Mutating an antibody Fv against a FIMAH domain-containing protein

The target was a FIMAH domain-containing protein from Bacillaceae.

Target sequence: MLNLFEGKEVFRDPTFINASYIKTLVEQFEEDGEIVNHGVARSLQAHLDTVVRFEKLEAAKRIVKHLQRFNKLLDKHKKDGLISEDAYNTLKTCTDSLIKKWQKDCNKDLGYQVDVE

Starting Fv, numbered sequentially along each chain: VH: EVQLLESGGGLVQPGGSLRLSCAASGFTLSKYAMSWVRQAPGKGLEWVSAISALRDKTYYADSVKGRFTISRDNSKNTLYLQMNSLRAEDTAVYYCVKGGGAKRGLGASTLESWGRGTTVTVSS VL: QSVLTQPPSVSEAPGQRVTIACSGSSSNSDDEEFSWYQQLPGKAPTLLIYYNDKRPSGVSDRFSGSKSGTSASLAISGLQSEDEADYYCAANLNFDKPAVFGGGTKVTVL

Backbone model:
Amino acid sequence: MLNLFEGKEVFRDPTFINASYIKTLVEQFEEDGEIVNHGVARSLQAHLDTVVRFEKLEAAKRIVKHLQRFNKLLDKHKKDGLISEDAYNTLKTCTDSLIKKWQKDCNKDLGYQVDVE
Amino acid sequence: EVQLLESGGGLVQPGGSLRLSCAASGFTLSKYAMSWVRQAPGKGLEWVSAISALRDKTYYADSVKGRFTISRDNSKNTLYLQMNSLRAEDTAVYYCVKGGGAKRGLGASTLESWGRGTTVTVSS
Amino acid sequence: QSVLTQPPSVSEAPGQRVTIACSGSSSNSDDEEFSWYQQLPGKAPTLLIYYNDKRPSGVSDRFSGSKSGTSASLAISGLQSEDEADYYCAANLNFDKPAVFGGGTKVTVL
């Protein structure tokens, strides 16, 4: 059993959040029945695995796009009653924070590439 | 090696109460989701209640919400079902069921291992 | 309430193959995940199939499961007299109502 609530400042620091952290939340929500079954949890994990790979490559544009697709899937599952409100809000808050992190880096990188090159 | 032994069934009048117990052995009960499933005489299976492994989140079928309470005592490795305001339609064999763990390749909601059941009869 | 529909009974001769349908309603999600349970006469149910098509250790490969959309099927090949039992499909249709069972199918070996 993985528990990721070490200290409040760690949970409130957006630089701590990455796709691997969100994957652990998905696992915990499945074990607590807040995600309806294993298939839904595995589908969410597969999307996050793709984001993990893009994080290693620092591919900011791809990270943001894939997290936006992930959020659309969360919206669908909430509408269909396949995940709880609590799981939806927690995962959405984390993914939105991660999107904002990489959107800032994406805009900075593109500006530097255009201006410096 | 997994064993689930239900007890506490019996004959009770409508409006009465019973507490079912399920003694678990061969595994640590608190590490798994646990369920109660019932079967009325000559009828099919009906899920009644569940308690989750990590944070003890409780879930109930609509037919029993507000009347039944699932709980467990980790020191006794025992699951409970408190049944209040019993009705004739609650008459059934009640099974204690161990859920699977995600790490074992069985989902938490998979009904992996079943006890022998205990009979509850609600009759005037 | 969502419903899983099974035929009440099926029959076949020994050695033959029987299939049991488990049909979901149109309100069921394509993300449904099915399990199957065997209940021998006078006994408690036992897990036969999980995750649509996986067999737990100790379950014969004569039993197989499949899923198509919101429907599932259990097949029993090489039918034997000890296979006479009731068979239930189950699915998780909503996070706050973990398991919904089909009505059960009685298998008779002729």

All structures and binding changes described here were computed predictions, not experimental observations.

1. The first design combined heavy-chain Y59E and G107L with light-chain D31N. Heavy-chain Tyr59 had hydrogen-bonded to the backbone of target Asp32, and heavy-chain Gly107 had grazed target Glu30. Light-chain Asp31 had contacted target Asn37, Val40 and Leu82 and formed a salt bridge to Lys76. Predicted affinity decreased sharply, and the starting design remained the incumbent. The variant could not be placed reliably, so its contacts offered no explanation.

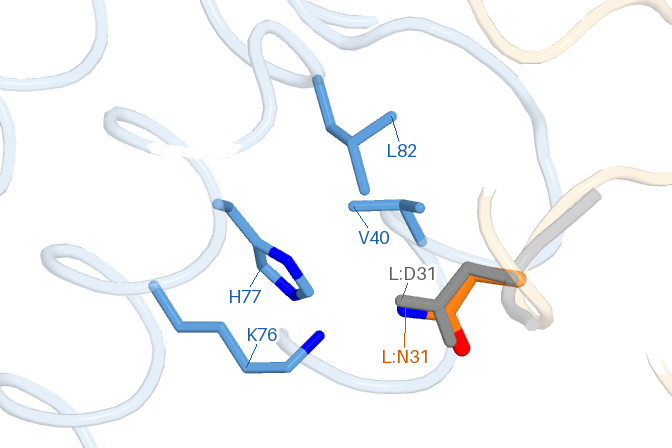
Light-chain D31N laid onto the earlier pose, with the old side chain gray, the new one orange, and target Val40, Lys76, His77 and Leu82 blue. In every panel, a dashed line is a polar contact in that particular model; the text goes by what most predictions agree on, which may be fewer bonds.

2. Heavy-chain L54T changed a CDR-H2 leucine that lay against target Met1, Gln28, Glu31 and Asp32. The mutation was computed to be strongly unfavorable. Threonine hydrogen-bonded to target Asp32 but gave up the other contacts, while heavy-chain Ser52 and Arg55 lost their polar bonds to that aspartate. A small polar residue probably covered too little surface and disturbed its neighbors.

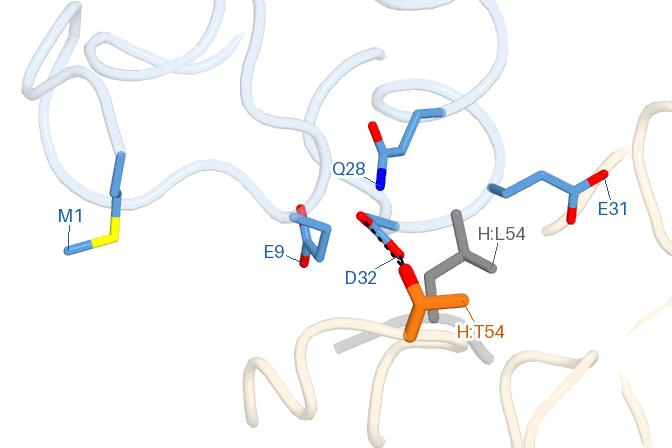
Heavy-chain L54T, with target Met1, Gln28, Glu31 and Asp32.

3. Heavy-chain L54T was next combined with R55K and K57E in the same loop. Beside the leucine, the arginine had formed salt bridges to target Asp32 and Glu34, and the lysine to Glu34. The modelled interaction got much weaker. No dependable structure emerged, but a glutamate facing this acidic stretch plausibly added repulsion to the cost of the threonine.

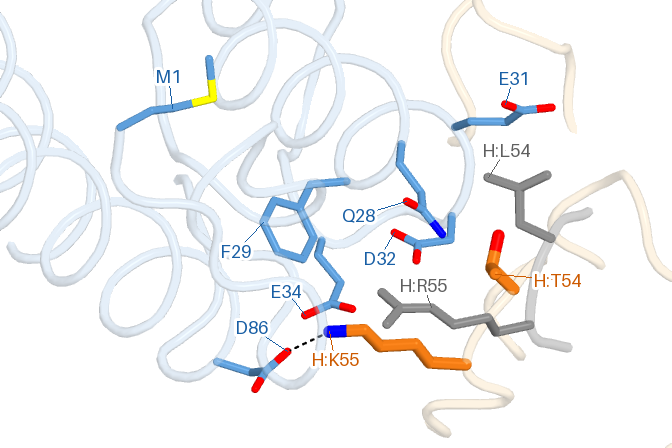
Heavy-chain L54T and R55K, with target Gln28, Glu31, Asp32 and Glu34.

4. This design carried heavy-chain R55K and A108R and light-chain F95P. The arginine had paired with target Asp32 and Glu34, and the alanine had touched target Glu31. Light-chain Phe95, in CDR-L3, had rested on target Glu34, Val36, Ile83 and Ser84, with a main-chain hydrogen bond to Gly81. Predicted binding was greatly reduced. The placement was too uncertain to assign blame, although proline lacks an amide hydrogen and could have disrupted that main-chain bond.

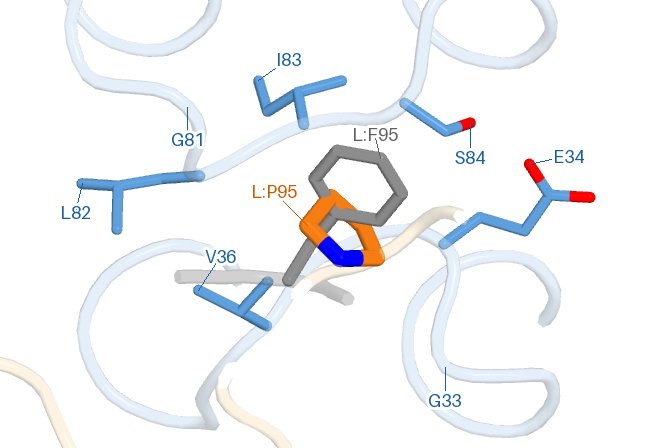
Light-chain F95P, with target Glu34, Val36, Gly81, Ile83 and Ser84.

5. Light-chain E32T replaced a CDR-L1 glutamate that only brushed target Asn37. Predicted binding was essentially unchanged, and the mutation was not kept. Threonine made the same glancing contact, suggesting that the charge here mattered little.

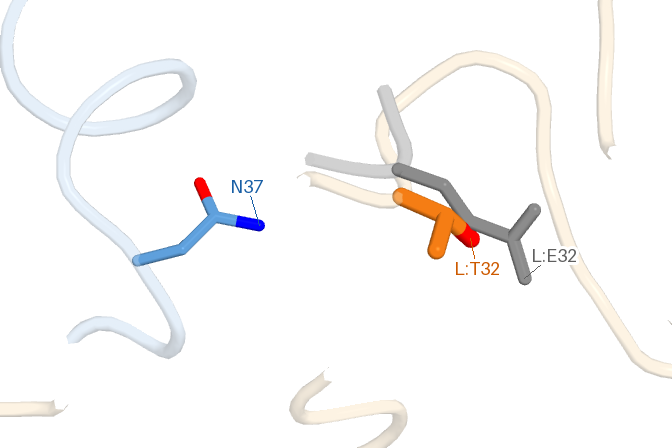
Light-chain E32T beside target Asn37.

6. Heavy-chain L54I exchanged the leucine on target Met1, Gln28, Glu31 and Asp32 for its isomer. Predicted affinity stayed about level, so the incumbent stood. Isoleucine reached target Phe5 in place of Met1 and preserved the rest, though heavy-chain Tyr59 lost its hold on target Asp32 and Gly33. An aliphatic side chain of the same size apparently served about as well.

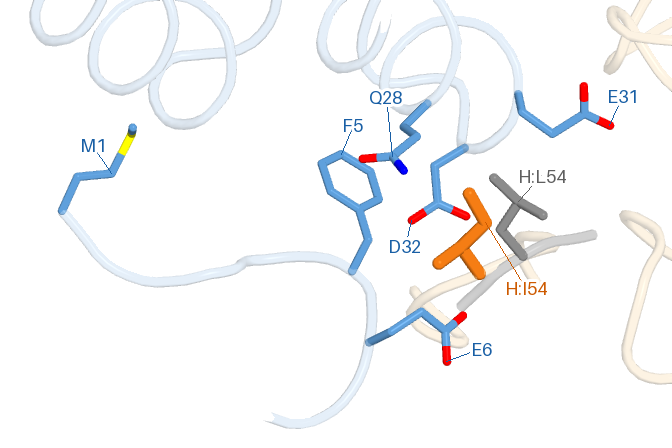
Heavy-chain L54I, with target Met1, Phe5, Gln28, Glu31 and Asp32.

7. Heavy-chain A102P came with light-chain N92Y and F95I. The alanine's backbone had hydrogen-bonded to target Glu31, the asparagine had skimmed target Val36 and Asn37, and the phenylalanine had lain between target Val36 and Ile83. Together they were expected to reduce affinity. Tyrosine settled against target Val36 and isoleucine added contact with target Ile35, but proline lost the backbone bond, and light-chain Asp31 lost its salt bridge. Those losses may have outweighed the new packing, though no mutation was isolated.

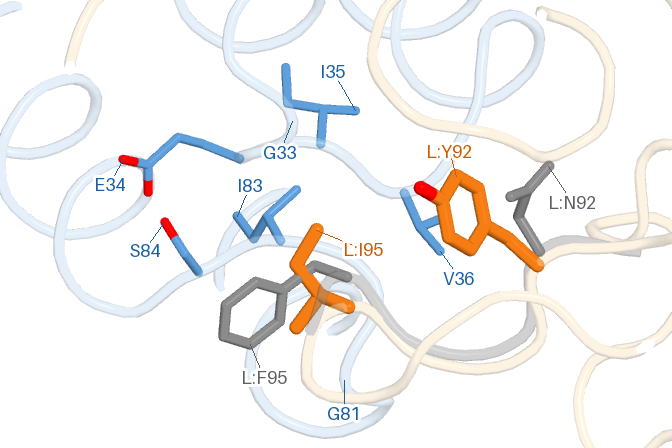
Light-chain F95I and N92Y, with target Ile35, Val36, Gly81 and Ile83.

8. Heavy-chain L54Y put an aromatic ring where leucine had met target Met1, Gln28, Glu31 and Asp32. Predicted affinity decreased. Tyrosine gained a hydrogen bond to target Gln28 but no longer lay against Met1 or Glu31. Taken with threonine and isoleucine, this suggested a preference for a medium-sized aliphatic residue over one offering a hydroxyl.

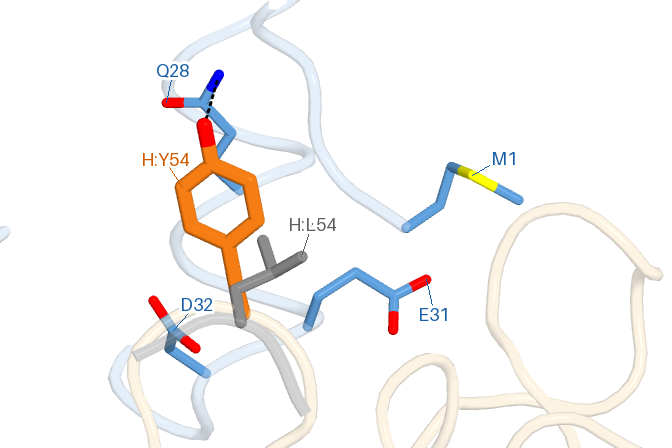
Heavy-chain L54Y, with target Met1, Gln28, Glu31 and Asp32.

9. Light-chain F95L, on its own, removed the ring that contacted target Glu34, Val36, Ile83 and Ser84. The modelled interaction got weaker. Leucine retained those partners and added target Leu82, but light-chain Asp31 lost its salt bridge to target Lys76, and light-chain Asn94 and heavy-chain Tyr59 lost packing. Hydrophobicity alone seemed insufficient here; shape may have affected how the surrounding loops sat.

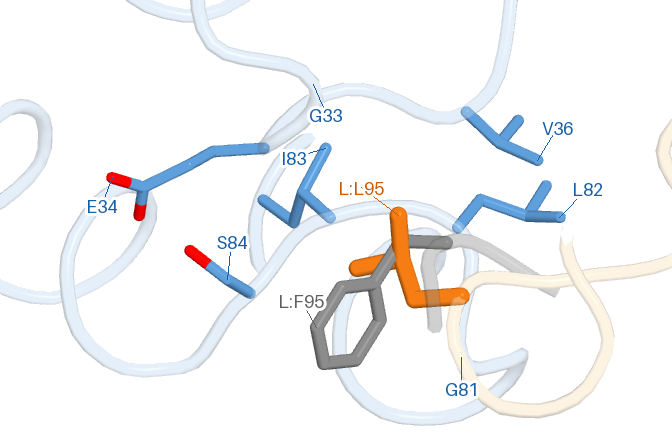
Light-chain F95L, with target Glu34, Val36, Leu82, Ile83 and Ser84.

10. Heavy-chain R55V and Y59K were joined by light-chain F95W. The arginine had bridged target Asp32 and Glu34, the tyrosine had engaged target Asp32 and Gly33, and the phenylalanine had spanned the target loops bearing Val36 and Ile83. The set was computed to be unfavorable. Lysine found the backbone of target Gly33, but valine forfeited the salt bridges, and tryptophan lost target Glu34 and Val36. Either the missing ion pairs or the oversized ring could have been responsible.

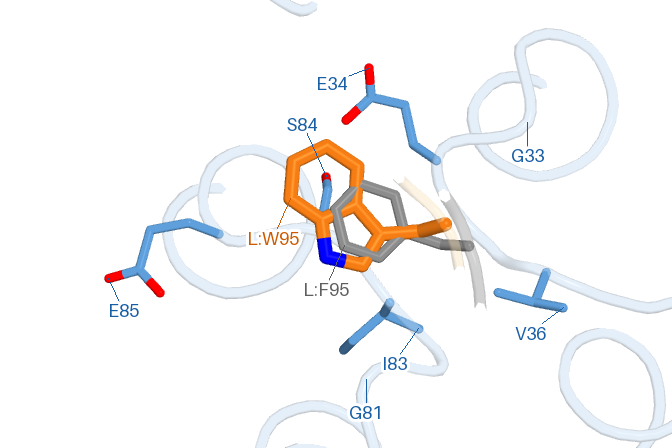
Light-chain F95W, with target Glu34, Val36, Gly81, Ile83 and Ser84.

11. Heavy-chain K103G accompanied light-chain F95I and D96N. The CDR-H3 lysine had only grazed target Met1, Glu27 and Glu31, the phenylalanine had sat on target Glu34, Val36, Ile83 and Ser84, and the aspartate had no consistent partner. Predicted binding was improved, and this design became the incumbent. Glycine made a backbone hydrogen bond to target Glu31, perhaps helped by its flexibility. Isoleucine extended the packing to target Ile35, Gly81 and Leu82, though without the main-chain bond, and asparagine stayed clear. Since F95I had also appeared in design 7, its effect could not be separated from its companions'.

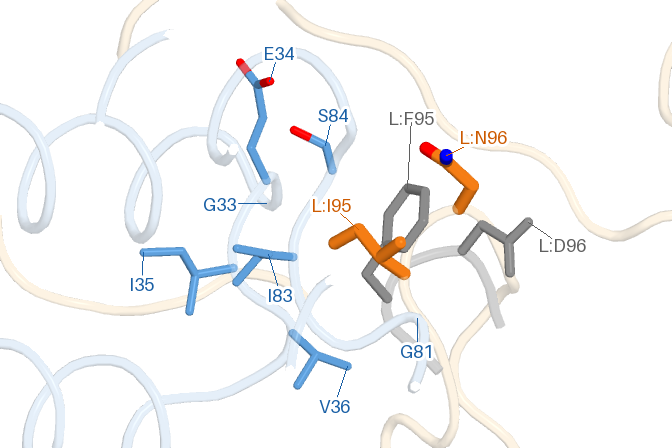
Light-chain F95I and D96N, with target Glu34, Ile35, Val36, Gly81 and Ile83.

12. Light-chain E32H, E33R and N92A were made on that incumbent. Light-chain Glu33 had lain against target Asn37 and His38 and hydrogen-bonded to the backbone of His38 and Gly39, whereas the other two residues made only marginal contact. Predicted affinity decreased steeply. Arginine held only target His38, and light-chain Asp31 and heavy-chain Gly103 lost their backbone bonds. A carboxylate suits the exposed amides at the start of a helix, so the charge reversal was the likeliest culprit.

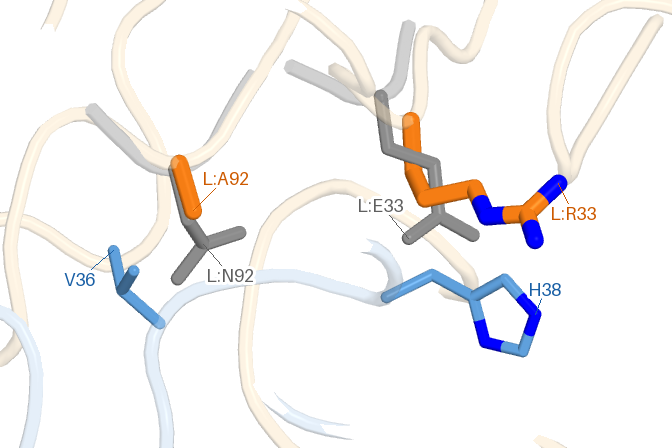
Light-chain E33R and N92A near target Val36 and His38, with the old binder laid onto the new pose.

13. This design introduced heavy-chain A102R and R104E and light-chain I95Q. Both heavy-chain residues had lightly touched target Glu31, while the isoleucine had nestled between target Glu34 to Val36 and Gly81 to Ser84. The combination was expected to reduce affinity severely. Glutamine made the main-chain bond to target Gly81 but kept close packing only with Ile83 and Ser84, and light-chain Asp31 came near the like-charged target Asp80. The heavy-chain replacements stayed peripheral, so lost nonpolar packing seemed a plausible cause.

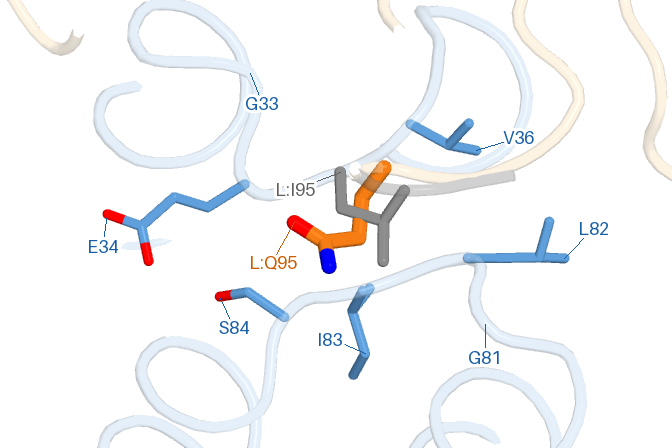
Light-chain I95Q, with target Val36, Gly81, Leu82, Ile83 and Ser84.

14. Heavy-chain L54I and L106I were tried with light-chain D31Y. In the incumbent, heavy-chain Leu54 touched target Phe5, Gln28 and Asp32, and heavy-chain Leu106 touched target Gly33. Light-chain Asp31 contacted target Asn37 and Val40, by now without its salt bridge. The modelled interaction got stronger, and all three mutations were carried forward. Tyrosine kept the backbone bond to target Asn37 and spread across Val40, His77 and Leu82. Heavy-chain Ile106 stayed on target Gly33, heavy-chain Ile54 merely brushed target Glu31, and heavy-chain Arg55 traded its bridge to target Glu34 for one to Glu31. The ring's coverage of a largely nonpolar patch probably helped, though it was not tested alone.

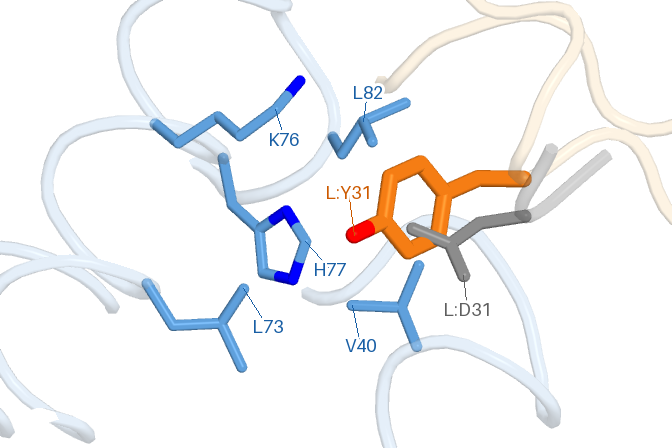
Light-chain D31Y, with target Val40, Leu73, Lys76, His77 and Leu82.

15. Heavy-chain A53V and R104Q and light-chain L93R altered residues with only faint contacts: the alanine to target Glu31 and Asp32, the arginine to target Glu30 and Glu31, and the leucine to target Val36 and Leu82. The design was computed to be highly unfavorable. The Fv adopted a different pose, with glutamine against target Phe11 and Pro14 and the other new residues disengaged. The old residues may have supported the earlier pose through loop shape or charge.

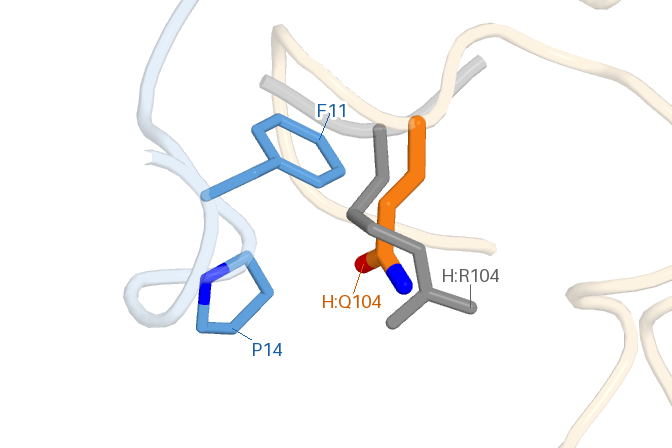
Heavy-chain R104Q near target Phe11 and Pro14, with the old binder laid onto the new pose.

16. Heavy-chain Y59I, G105P and I106T came together. The tyrosine had bonded to the backbone of target Asp32 and, like the isoleucine, covered target Gly33; the glycine had skirted target Glu30 and Glu31. Predicted binding was reduced. None of the replacements kept a stable contact, and heavy-chain Arg55 lost its bridge to target Glu31. Heavy-chain Ser52 and Ile54 gained hydrogen bonds to target Asp32, apparently too little to make up for uncovering the target loop.

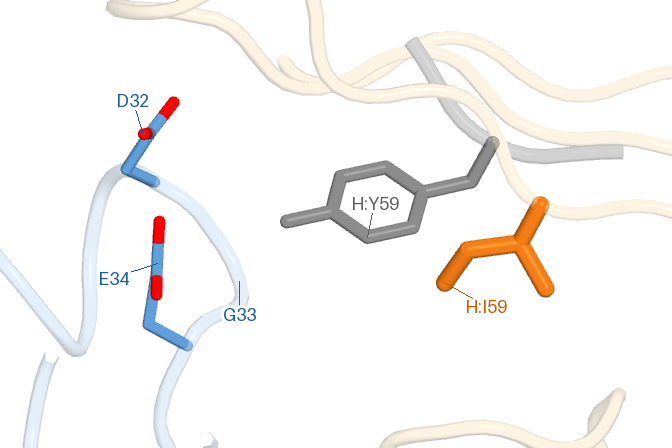
Heavy-chain Y59I, with target Asp32, Gly33 and Glu34.

17. Light-chain D30G removed a CDR-L1 side chain that had no persistent contact with the target. Predicted affinity increased, and the mutation was kept. Glycine made no contact either, but light-chain Ser29 now rested on target Asp80 and Leu82, and light-chain Ile95 regained target Leu82. Greater backbone freedom, or less negative charge near target Asp80, may have let the loop settle closer.

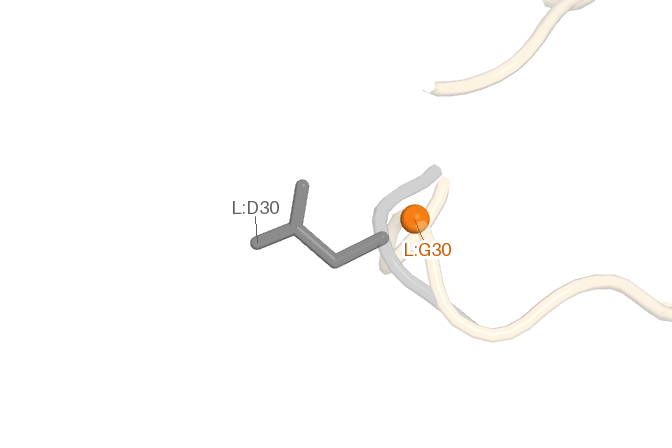
Light-chain D30G, with no target residue near enough to be drawn.

Design 17 was the best overall, with predicted binding greatly improved over the start and a confidently modelled interface. It carried heavy-chain L54I, K103G and L106I and light-chain D30G, D31Y, F95I and D96N.

Final sequence: VH: EVQLLESGGGLVQPGGSLRLSCAASGFTLSKYAMSWVRQAPGKGLEWVSAISAIRDKTYYADSVKGRFTISRDNSKNTLYLQMNSLRAEDTAVYYCVKGGGAGRGIGASTLESWGRGTTVTVSS VL: QSVLTQPPSVSEAPGQRVTIACSGSSSNSGYEEFSWYQQLPGKAPTLLIYYNDKRPSGVSDRFSGSKSGTSASLAISGLQSEDEADYYCAANLNINKPAVFGGGTKVTVL

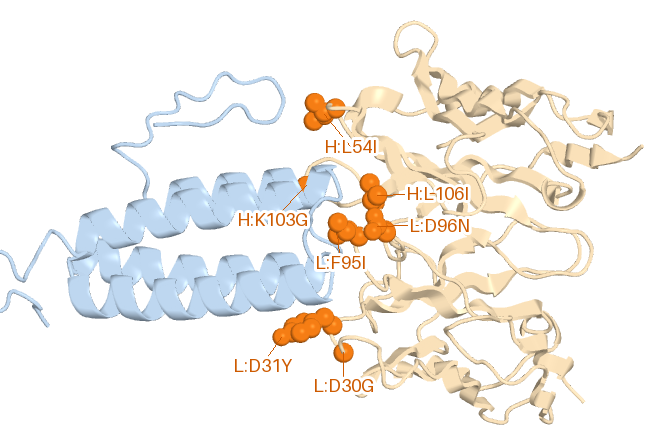
The final complex, with the target pale blue, the binder pale orange, and side chains that differ from the start as orange spheres.

Against the target's acidic stretch from Glu31 to Glu34, the predictions favored positive charge at heavy-chain Arg55 and Lys57, a backbone hydrogen bond from heavy-chain Gly103, and bulky cover over target Gly33 from heavy-chain Tyr59 and Ile106. Heavy-chain position 54 did best with leucine or isoleucine, although its direct contact had faded by the end.

On the light chain, they favored tyrosine at 31 against target Val40, His77 and Leu82, glutamate at 33 for the backbone of target His38 and Gly39, and isoleucine at 95 between the target loops bearing Val36 and Ile83. Glycine at light-chain 30 helped without touching the target, and was the only gain traced to a single mutation; most other preferences were inferred from combinations.

The predictions argued against threonine or tyrosine at heavy-chain 54 and leucine at light-chain 95. Less directly, they disfavored reversing the charge at heavy-chain 57 or light-chain 33, putting a polar or oversized residue at light-chain 95, and placing proline where the backbone hydrogen-bonded to the target.